# Interface edits in a minibinder against a bacterial DUF4258 protein

The target was a bacterial DUF4258 domain-containing protein, possibly represented here by a single domain.

Target sequence: MPILERIRYAVREQDYRISAHANEEMSEDYLTSEDVEKILLSGQIKKRFSRDPRGTRYEIAGKSTDGRRANVVCRFLPSQVLSIITAFVEEKDRE

Its binding site spanned helices, strands and loops. The helices supplied H21 and an acidic patch of E25, E28, D29 and E91. The strands and loops presented the basic residues R17, K47, R51, R54, R57 and R75, together with E59 and the nonpolar F49, V73, I85 and F88.

The binder was a helical protein of 87 residues.

Starting sequence: SDEELEERFKNASSPEELGEVLAEIYRRLPPDEKRELKRFLEKLGGIDPSLSVEEVLSKFAEKYFNMSSEKKRRFKREMYRIYGFGQ

Folding the sequences together gives this model.
Amino acid sequence: MPILERIRYAVREQDYRISAHANEEMSEDYLTSEDVEKILLSGQIKKRFSRDPRGTRYEIAGKSTDGRRANVVCRFLPSQVLSIITAFVEEKDRE
Amino acid sequence: SDEELEERFKNASSPEELGEVLAEIYRRLPPDEKRELKRFLEKLGGIDPSLSVEEVLSKFAEKYFNMSSEKKRRFKREMYRIYGFGQ
């Protein structure tokens, strides 16, 4: 199974957790769990952090429910639960 | 130990403490992420990109505590993205 399909399956099964840091970033950017789900279900892999010994992390770029460009960084825990490490809205002048 | 490093990161209250945490994160990162981190800190801190990584980390840590809340938030967000402190 391609990894993006595996991520989306975890989302559809509600088999994911949002970390404390991700909740903080989401609160500041007015993102909800519905936004995270939309980004993961309809977004694309922007980056793989494949050399991480704790497990590969995936940055998924997509759109929030209100159309803002946003990113979700996630990885599978040993339990196979998808962990949402962070989520945030993209900024234009990020340099 | 990843949890311990995250706590040190969140609780760093001096340039020395932050510099030590950044140095440890840098050591743990693979080459592409090492370069990405150095470049990010140079840009956020307005630091001369010709300096060594040791100088960039030290100068950034010195500047951090007087940065705006906006810059501090950008720093925290990027550290979680690049290093990916685990749950």

All structures and outcomes described here came from computation, and none from measurement. Each variant was built on and compared with the working design, meaning the best design up to that point. Edits always refer to the binder.

## 1. E36R/K43D/R73Q

Binder E36, in helix 3, formed a salt bridge with target K47, while binder K43 had no stable partner. Binder R73, in helix 5, bridged to target E25, E28 and D29. Predicted affinity fell sharply with the three edits, and the complex could no longer be modelled reliably. Placing arginine opposite a lysine and withdrawing a positive charge from the acidic patch were both plausible causes, but their effects could not be separated.

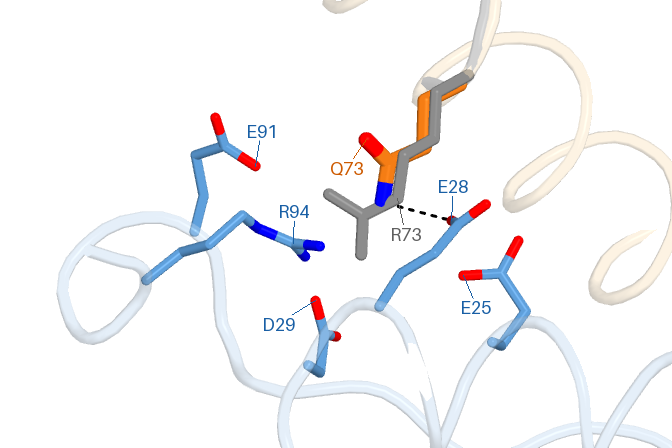
R73Q is shown with the old side chain in gray, the new one in orange, and target E25, E28, D29, E91 and R94 in blue. Throughout, dashed lines are the polar contacts of just the one model drawn; the discussion ignores those that don't recur across predictions.

## 2. F85L

F85, in the binder's C-terminal loop, only grazed target R54 and I85. The leucine variant came out behind in the prediction. It made similarly faint contacts, now including target R57, so the contacts did not explain the loss.

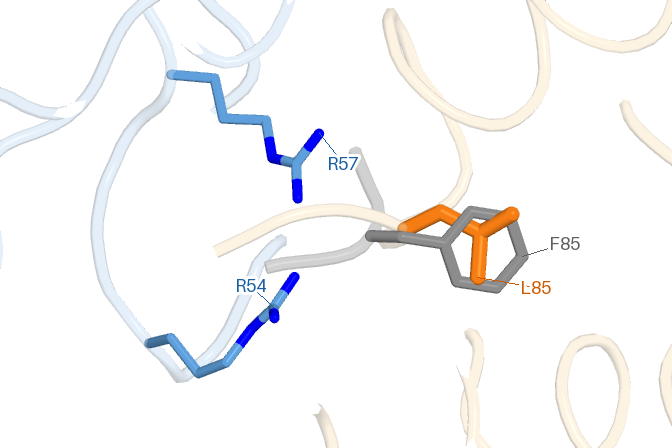
F85L is shown beside target R54 and R57.

## 3. D2Y/R77L/R81M

Binder D2, in helix 1, paired with target R54. In helix 5, binder R77 and R81 both lay against target F88 and formed salt bridges with target E91 and E59, respectively. The combination was predicted to be damaging. All three new side chains still packed against the target, but their salt bridges were gone, as was the one between binder E33 and target K47. Nonpolar contact seemed a poor substitute for charge pairing, though no single edit could be blamed.

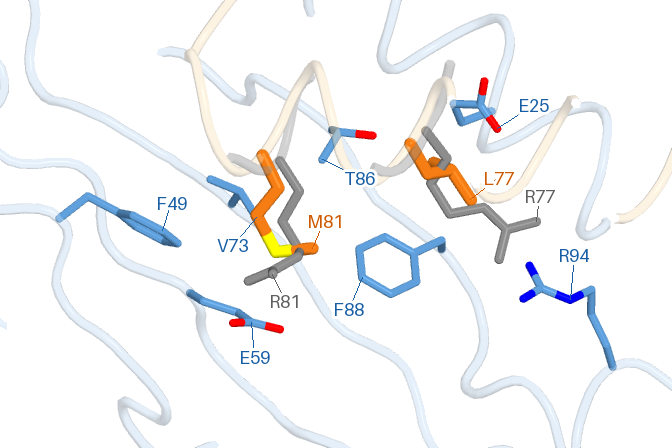
R81M and R77L are shown with target residues including E25, E59, V73 and F88.

## 4. G84P

G84, in the binder's terminal loop, made a backbone hydrogen bond to target R54. Proline was predicted to be tolerated, without a gain, and was not adopted. It rested against target R54 and R57, and binder F85 picked up a backbone bond to the former. New loop contacts may have been offset by losses elsewhere, including salt bridges from binder R73 to target E25 and E28.

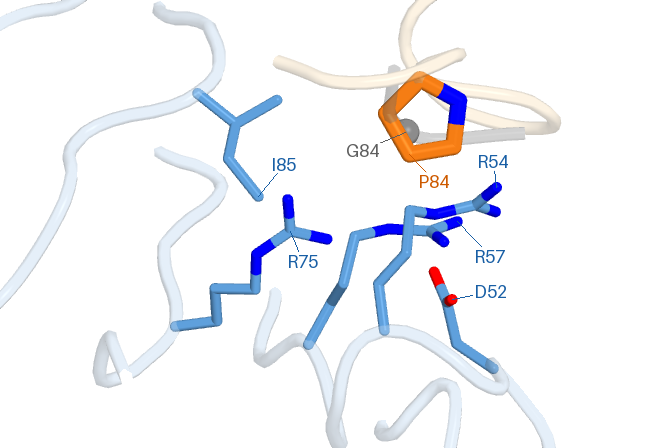
G84P is shown among target D52, R54, R57, R75 and I85.

## 5. D2S

Binder D2 packed against target R54 and paired with its charge. With serine there, predicted affinity held about level. A hydrogen bond to the same arginine replaced the salt bridge, suggesting that a neutral polar group was sufficient.

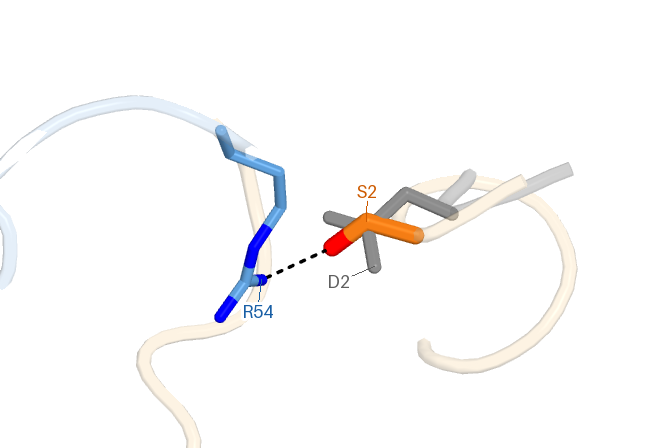
D2S is shown next to target R54.

## 6. Y83L

Y83, in the binder's terminal loop, lay against target R54 and made backbone hydrogen bonds to target R54 and R57. The leucine variant was far inferior by the score, and no dependable binding arrangement emerged. Because leucine offers the same backbone groups, the tyrosine side chain probably mattered through its packing or by holding the loop in shape.

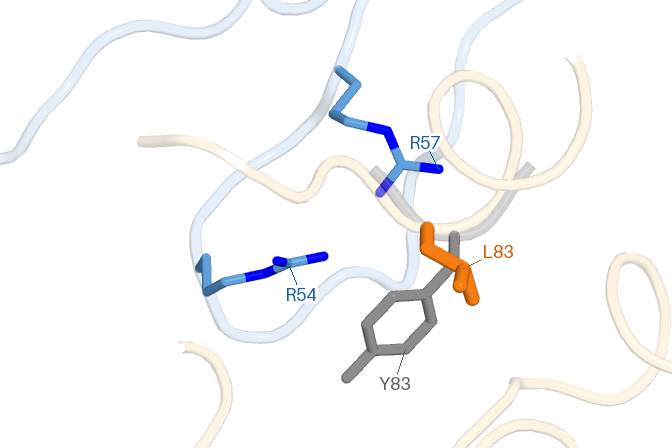
Y83L is shown with target R54 and R57.

## 7. E70K

Binder E70, in helix 5, sat near the like charge of target E91. Reversing its charge left predicted affinity essentially unchanged. The lysine found no lasting partner, although binder G86 gained a backbone bond to target R75. The original repulsion had probably cost little.

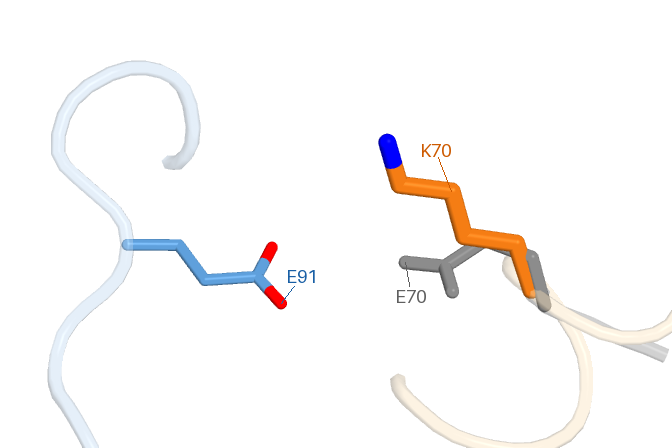
E70K is shown near target E91.

## 8. K76H/R81Y/Y83E

Binder K76 brushed target H21, binder R81 paired with target E59, and binder Y83 leaned on target R54. This variant came out behind the working design in the prediction. Binder H76 remained peripheral, and E83 gained a salt bridge to target R54. Binder Y81 contacted target F49, V73 and F88, and held target E59 by a hydrogen bond. These contacts apparently did not make up for the lost arginine charge or the ring at position 83, though neither change was isolated.

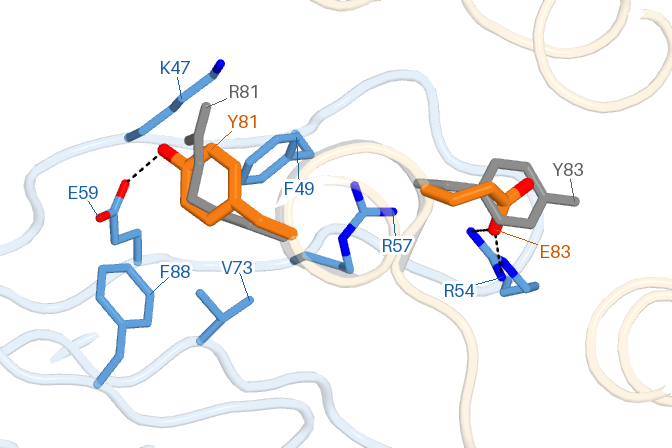
R81Y and Y83E are shown with target residues including F49, R54, E59, V73 and F88.

## 9. P31G

P31, in binder helix 3, made only marginal contact with target R51. Glycine was neutral by the score, so the starting sequence remained the working design. The contact stayed marginal, consistent with a position that contributed little to the interface.

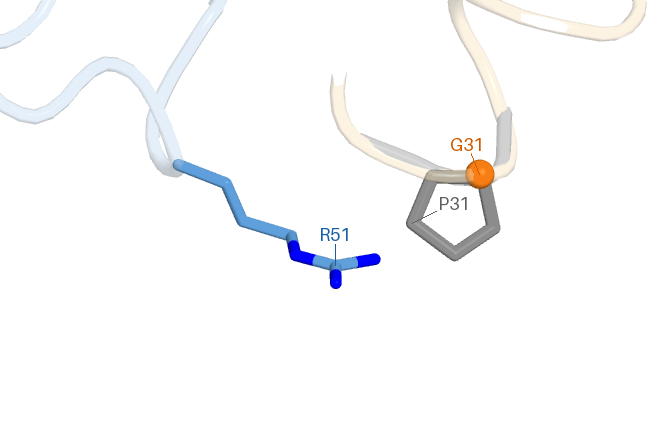
P31G is shown beside target R51.

## 10. E78I

Binder E78, in helix 5, had no persistent contact with the target. Predicted affinity fell when it became isoleucine. The new residue made no stable contact either, but binder R81 lost its packing against target F88, which pointed to an indirect effect on the helix or its neighboring side chains.

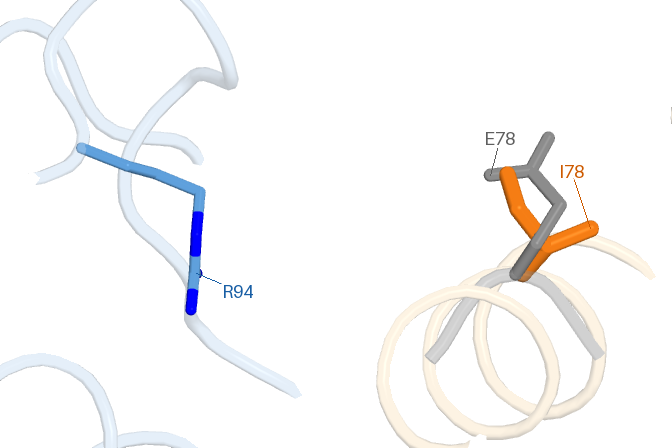
E78I is shown with target R94.

## 11. D2E

This edit lengthened the acidic side chain that binder D2 presented to target R54. The variant drew level in the prediction and was not kept. Both the packing and the salt bridge persisted, so the flexible arginine seemed to accommodate either length.

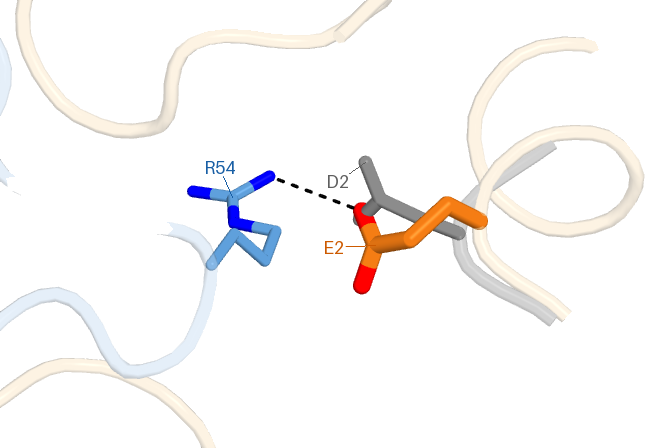
D2E is shown opposite target R54.

## 12. P31E/G84P/Q87E

Binder P31 skimmed target R51, and binder G84 bonded through its backbone to target R54. The binder's last residue, Q87, lightly touched target S19, R75 and S83. Predicted affinity rose, and all three edits entered the working design.

Binder E87 formed a salt bridge with target R17, packed against target S19 and I85, and made a backbone bond to target R75. Binder P84 lay against target R57, while binder E31 had no regular partner. Within the loop, Y83 gave up its contacts and F85 gained a backbone bond to target R54. Since G84P alone had been neutral, an acid anchoring the tail among arginines was the likeliest explanation, but the gain could be assigned only to the set.

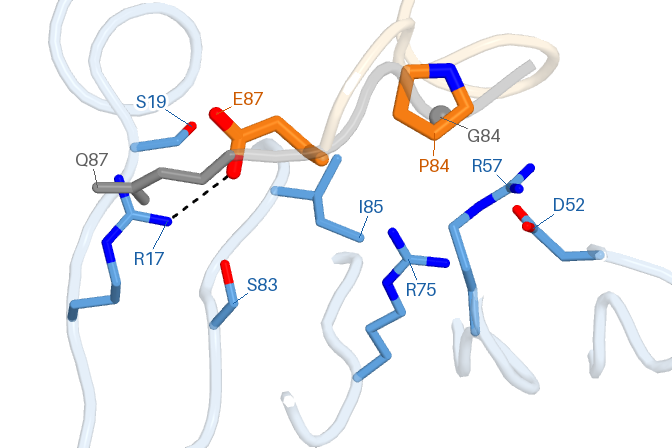
Q87E and G84P are shown with target residues including R17, S19, R57, R75 and I85.

## 13. E31Q/E36D/R73K

In the new working design, binder E31 was unengaged, binder E36 paired with target K47, and binder R73 bridged to target E28 and D29. These conservative edits were together inferior by the score. Binder Q31 stayed unengaged and D36 kept its salt bridge, but K73 paired only with target D29 and lay against the positive target R94. Lysine may have spanned the acidic patch less well than arginine's broad guanidinium group, although the other edits could have contributed.

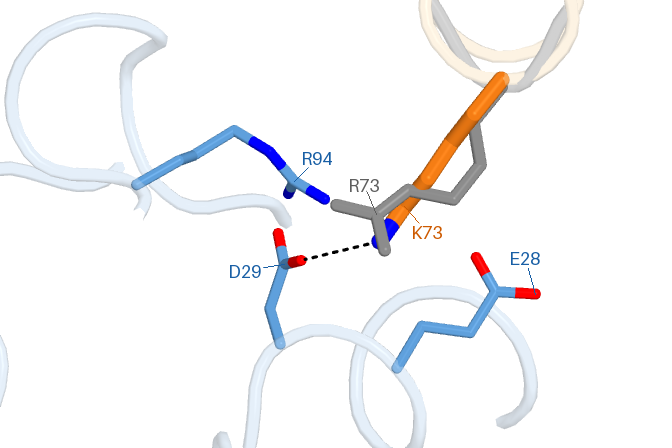
R73K is shown with target E28, D29 and R94.

## 14. R77Y

Binder R77 rested on target E25 and F88 and, in this working design, formed salt bridges with target E25, D29 and E91. Tyrosine lowered predicted affinity. Its ring settled against target T86, A87 and F88, and binder R73 and R74 also came to touch that phenylalanine. The extra packing apparently could not replace a positive charge facing the acidic patch.

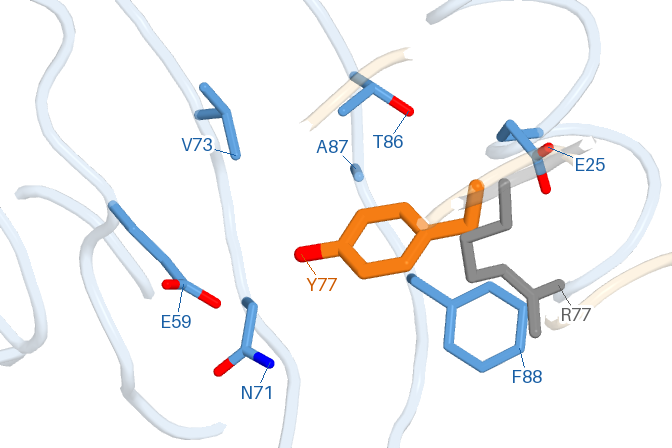
R77Y is shown with target residues including E25, T86, A87 and F88.

## 15. Y80W

Binder Y80, in helix 5, packed against target H21. Tryptophan was predicted to be advantageous and was carried into the working design. It met the same histidine, while binder E87 lost contact with target S19. The larger indole ring may have covered the histidine more fully, but no new partner accounted for the gain.

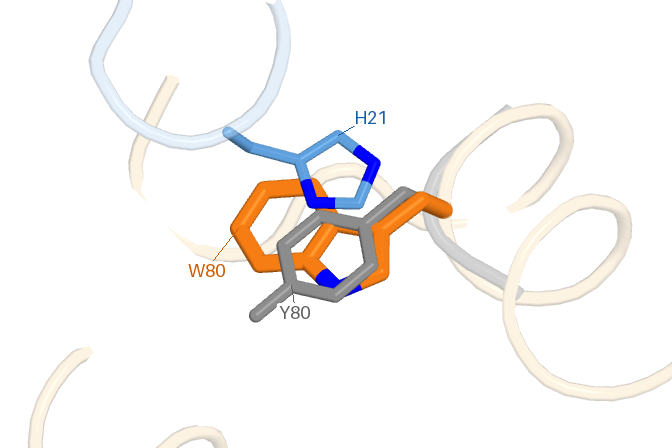
Y80W is shown against target H21.

## 16. R77L

Binder R77 now lay against target E25 and F88 and paired with target E91, close to the like charge of target R94. Leucine, introduced alone this time, caused a large fall in predicted affinity. It preserved the packing but not the salt bridge, and binder R73 also lost its bridge to target E28. The arginine's attraction to the acidic patch therefore seemed to outweigh any nearby repulsion.

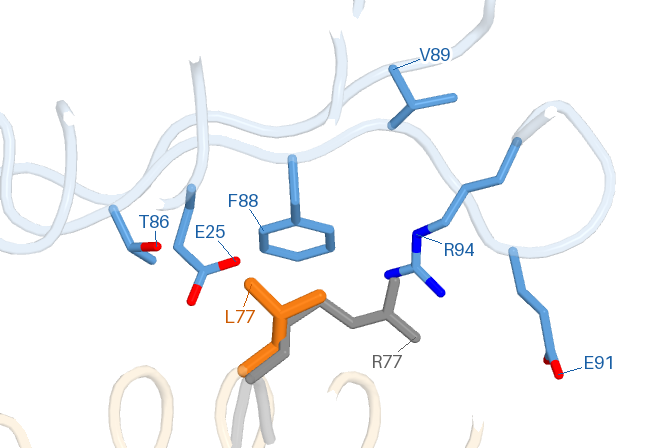
R77L is shown with target residues including E25, F88, E91 and R94.

## 17. R77N

A short, neutral polar side chain replaced binder R77, which contacted target E25, F88 and E91. The variant came out behind in the prediction. Asparagine reached only target F88, and binder R81 no longer packed against that ring. As with tyrosine and leucine, the missing positive charge was a likely cause.

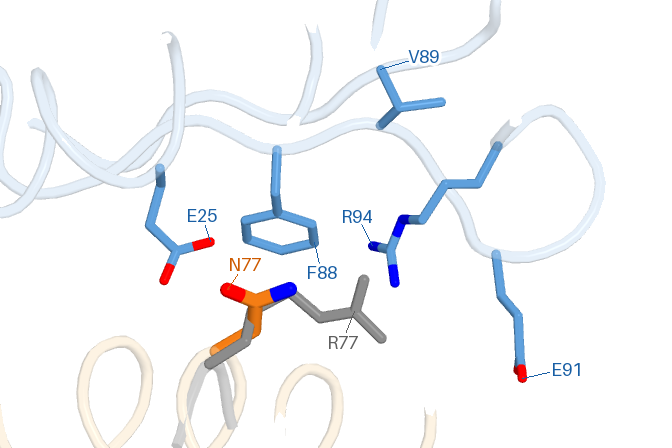
R77N is shown among target E25, F88, V89, E91 and R94.

## The final design

The best design carried P31E/Y80W/G84P/Q87E. It came out far ahead of the starting design in the prediction, and its interface was modelled with confidence.

Final sequence: SDEELEERFKNASSPEELGEVLAEIYRRLPEDEKRELKRFLEKLGGIDPSLSVEEVLSKFAEKYFNMSSEKKRRFKREMWRIYPFGE

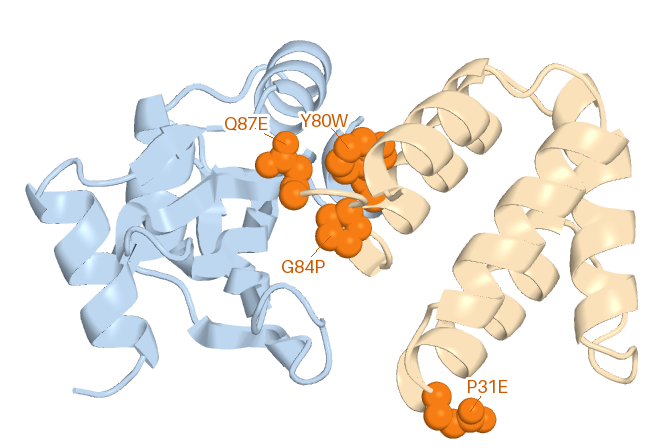
The final complex is shown with the target in pale blue, the binder in pale orange, and the side chains that differ from the start as orange spheres.

## What the predictions favored

The predictions favored a binder that matched both charged regions of the site, chiefly through helix 5 and the terminal loop. In the helix, arginines at 73 and 77 faced the target's acidic patch, and another at 81 paired with target E59 beside target F49 and F88. The evidence was firmest at 77, since 73 and 81 were changed only alongside other positions. At 80, tryptophan was preferred to tyrosine against target H21.

Along the target's basic surface, the favored loop kept the aromatic Y83 and F85 and ended in E87, which paired with target R17 and had arrived together with P84 and E31. Binder E33 and E36 supplied further negative charge opposite target K47. Binder positions 2, 31 and 70 tolerated the single edits tried.

The predictions argued against neutral side chains at binder position 77 and against leucine at 83 or 85. They also cautioned against assuming that a residue with little target contact, such as binder E78, was free to change.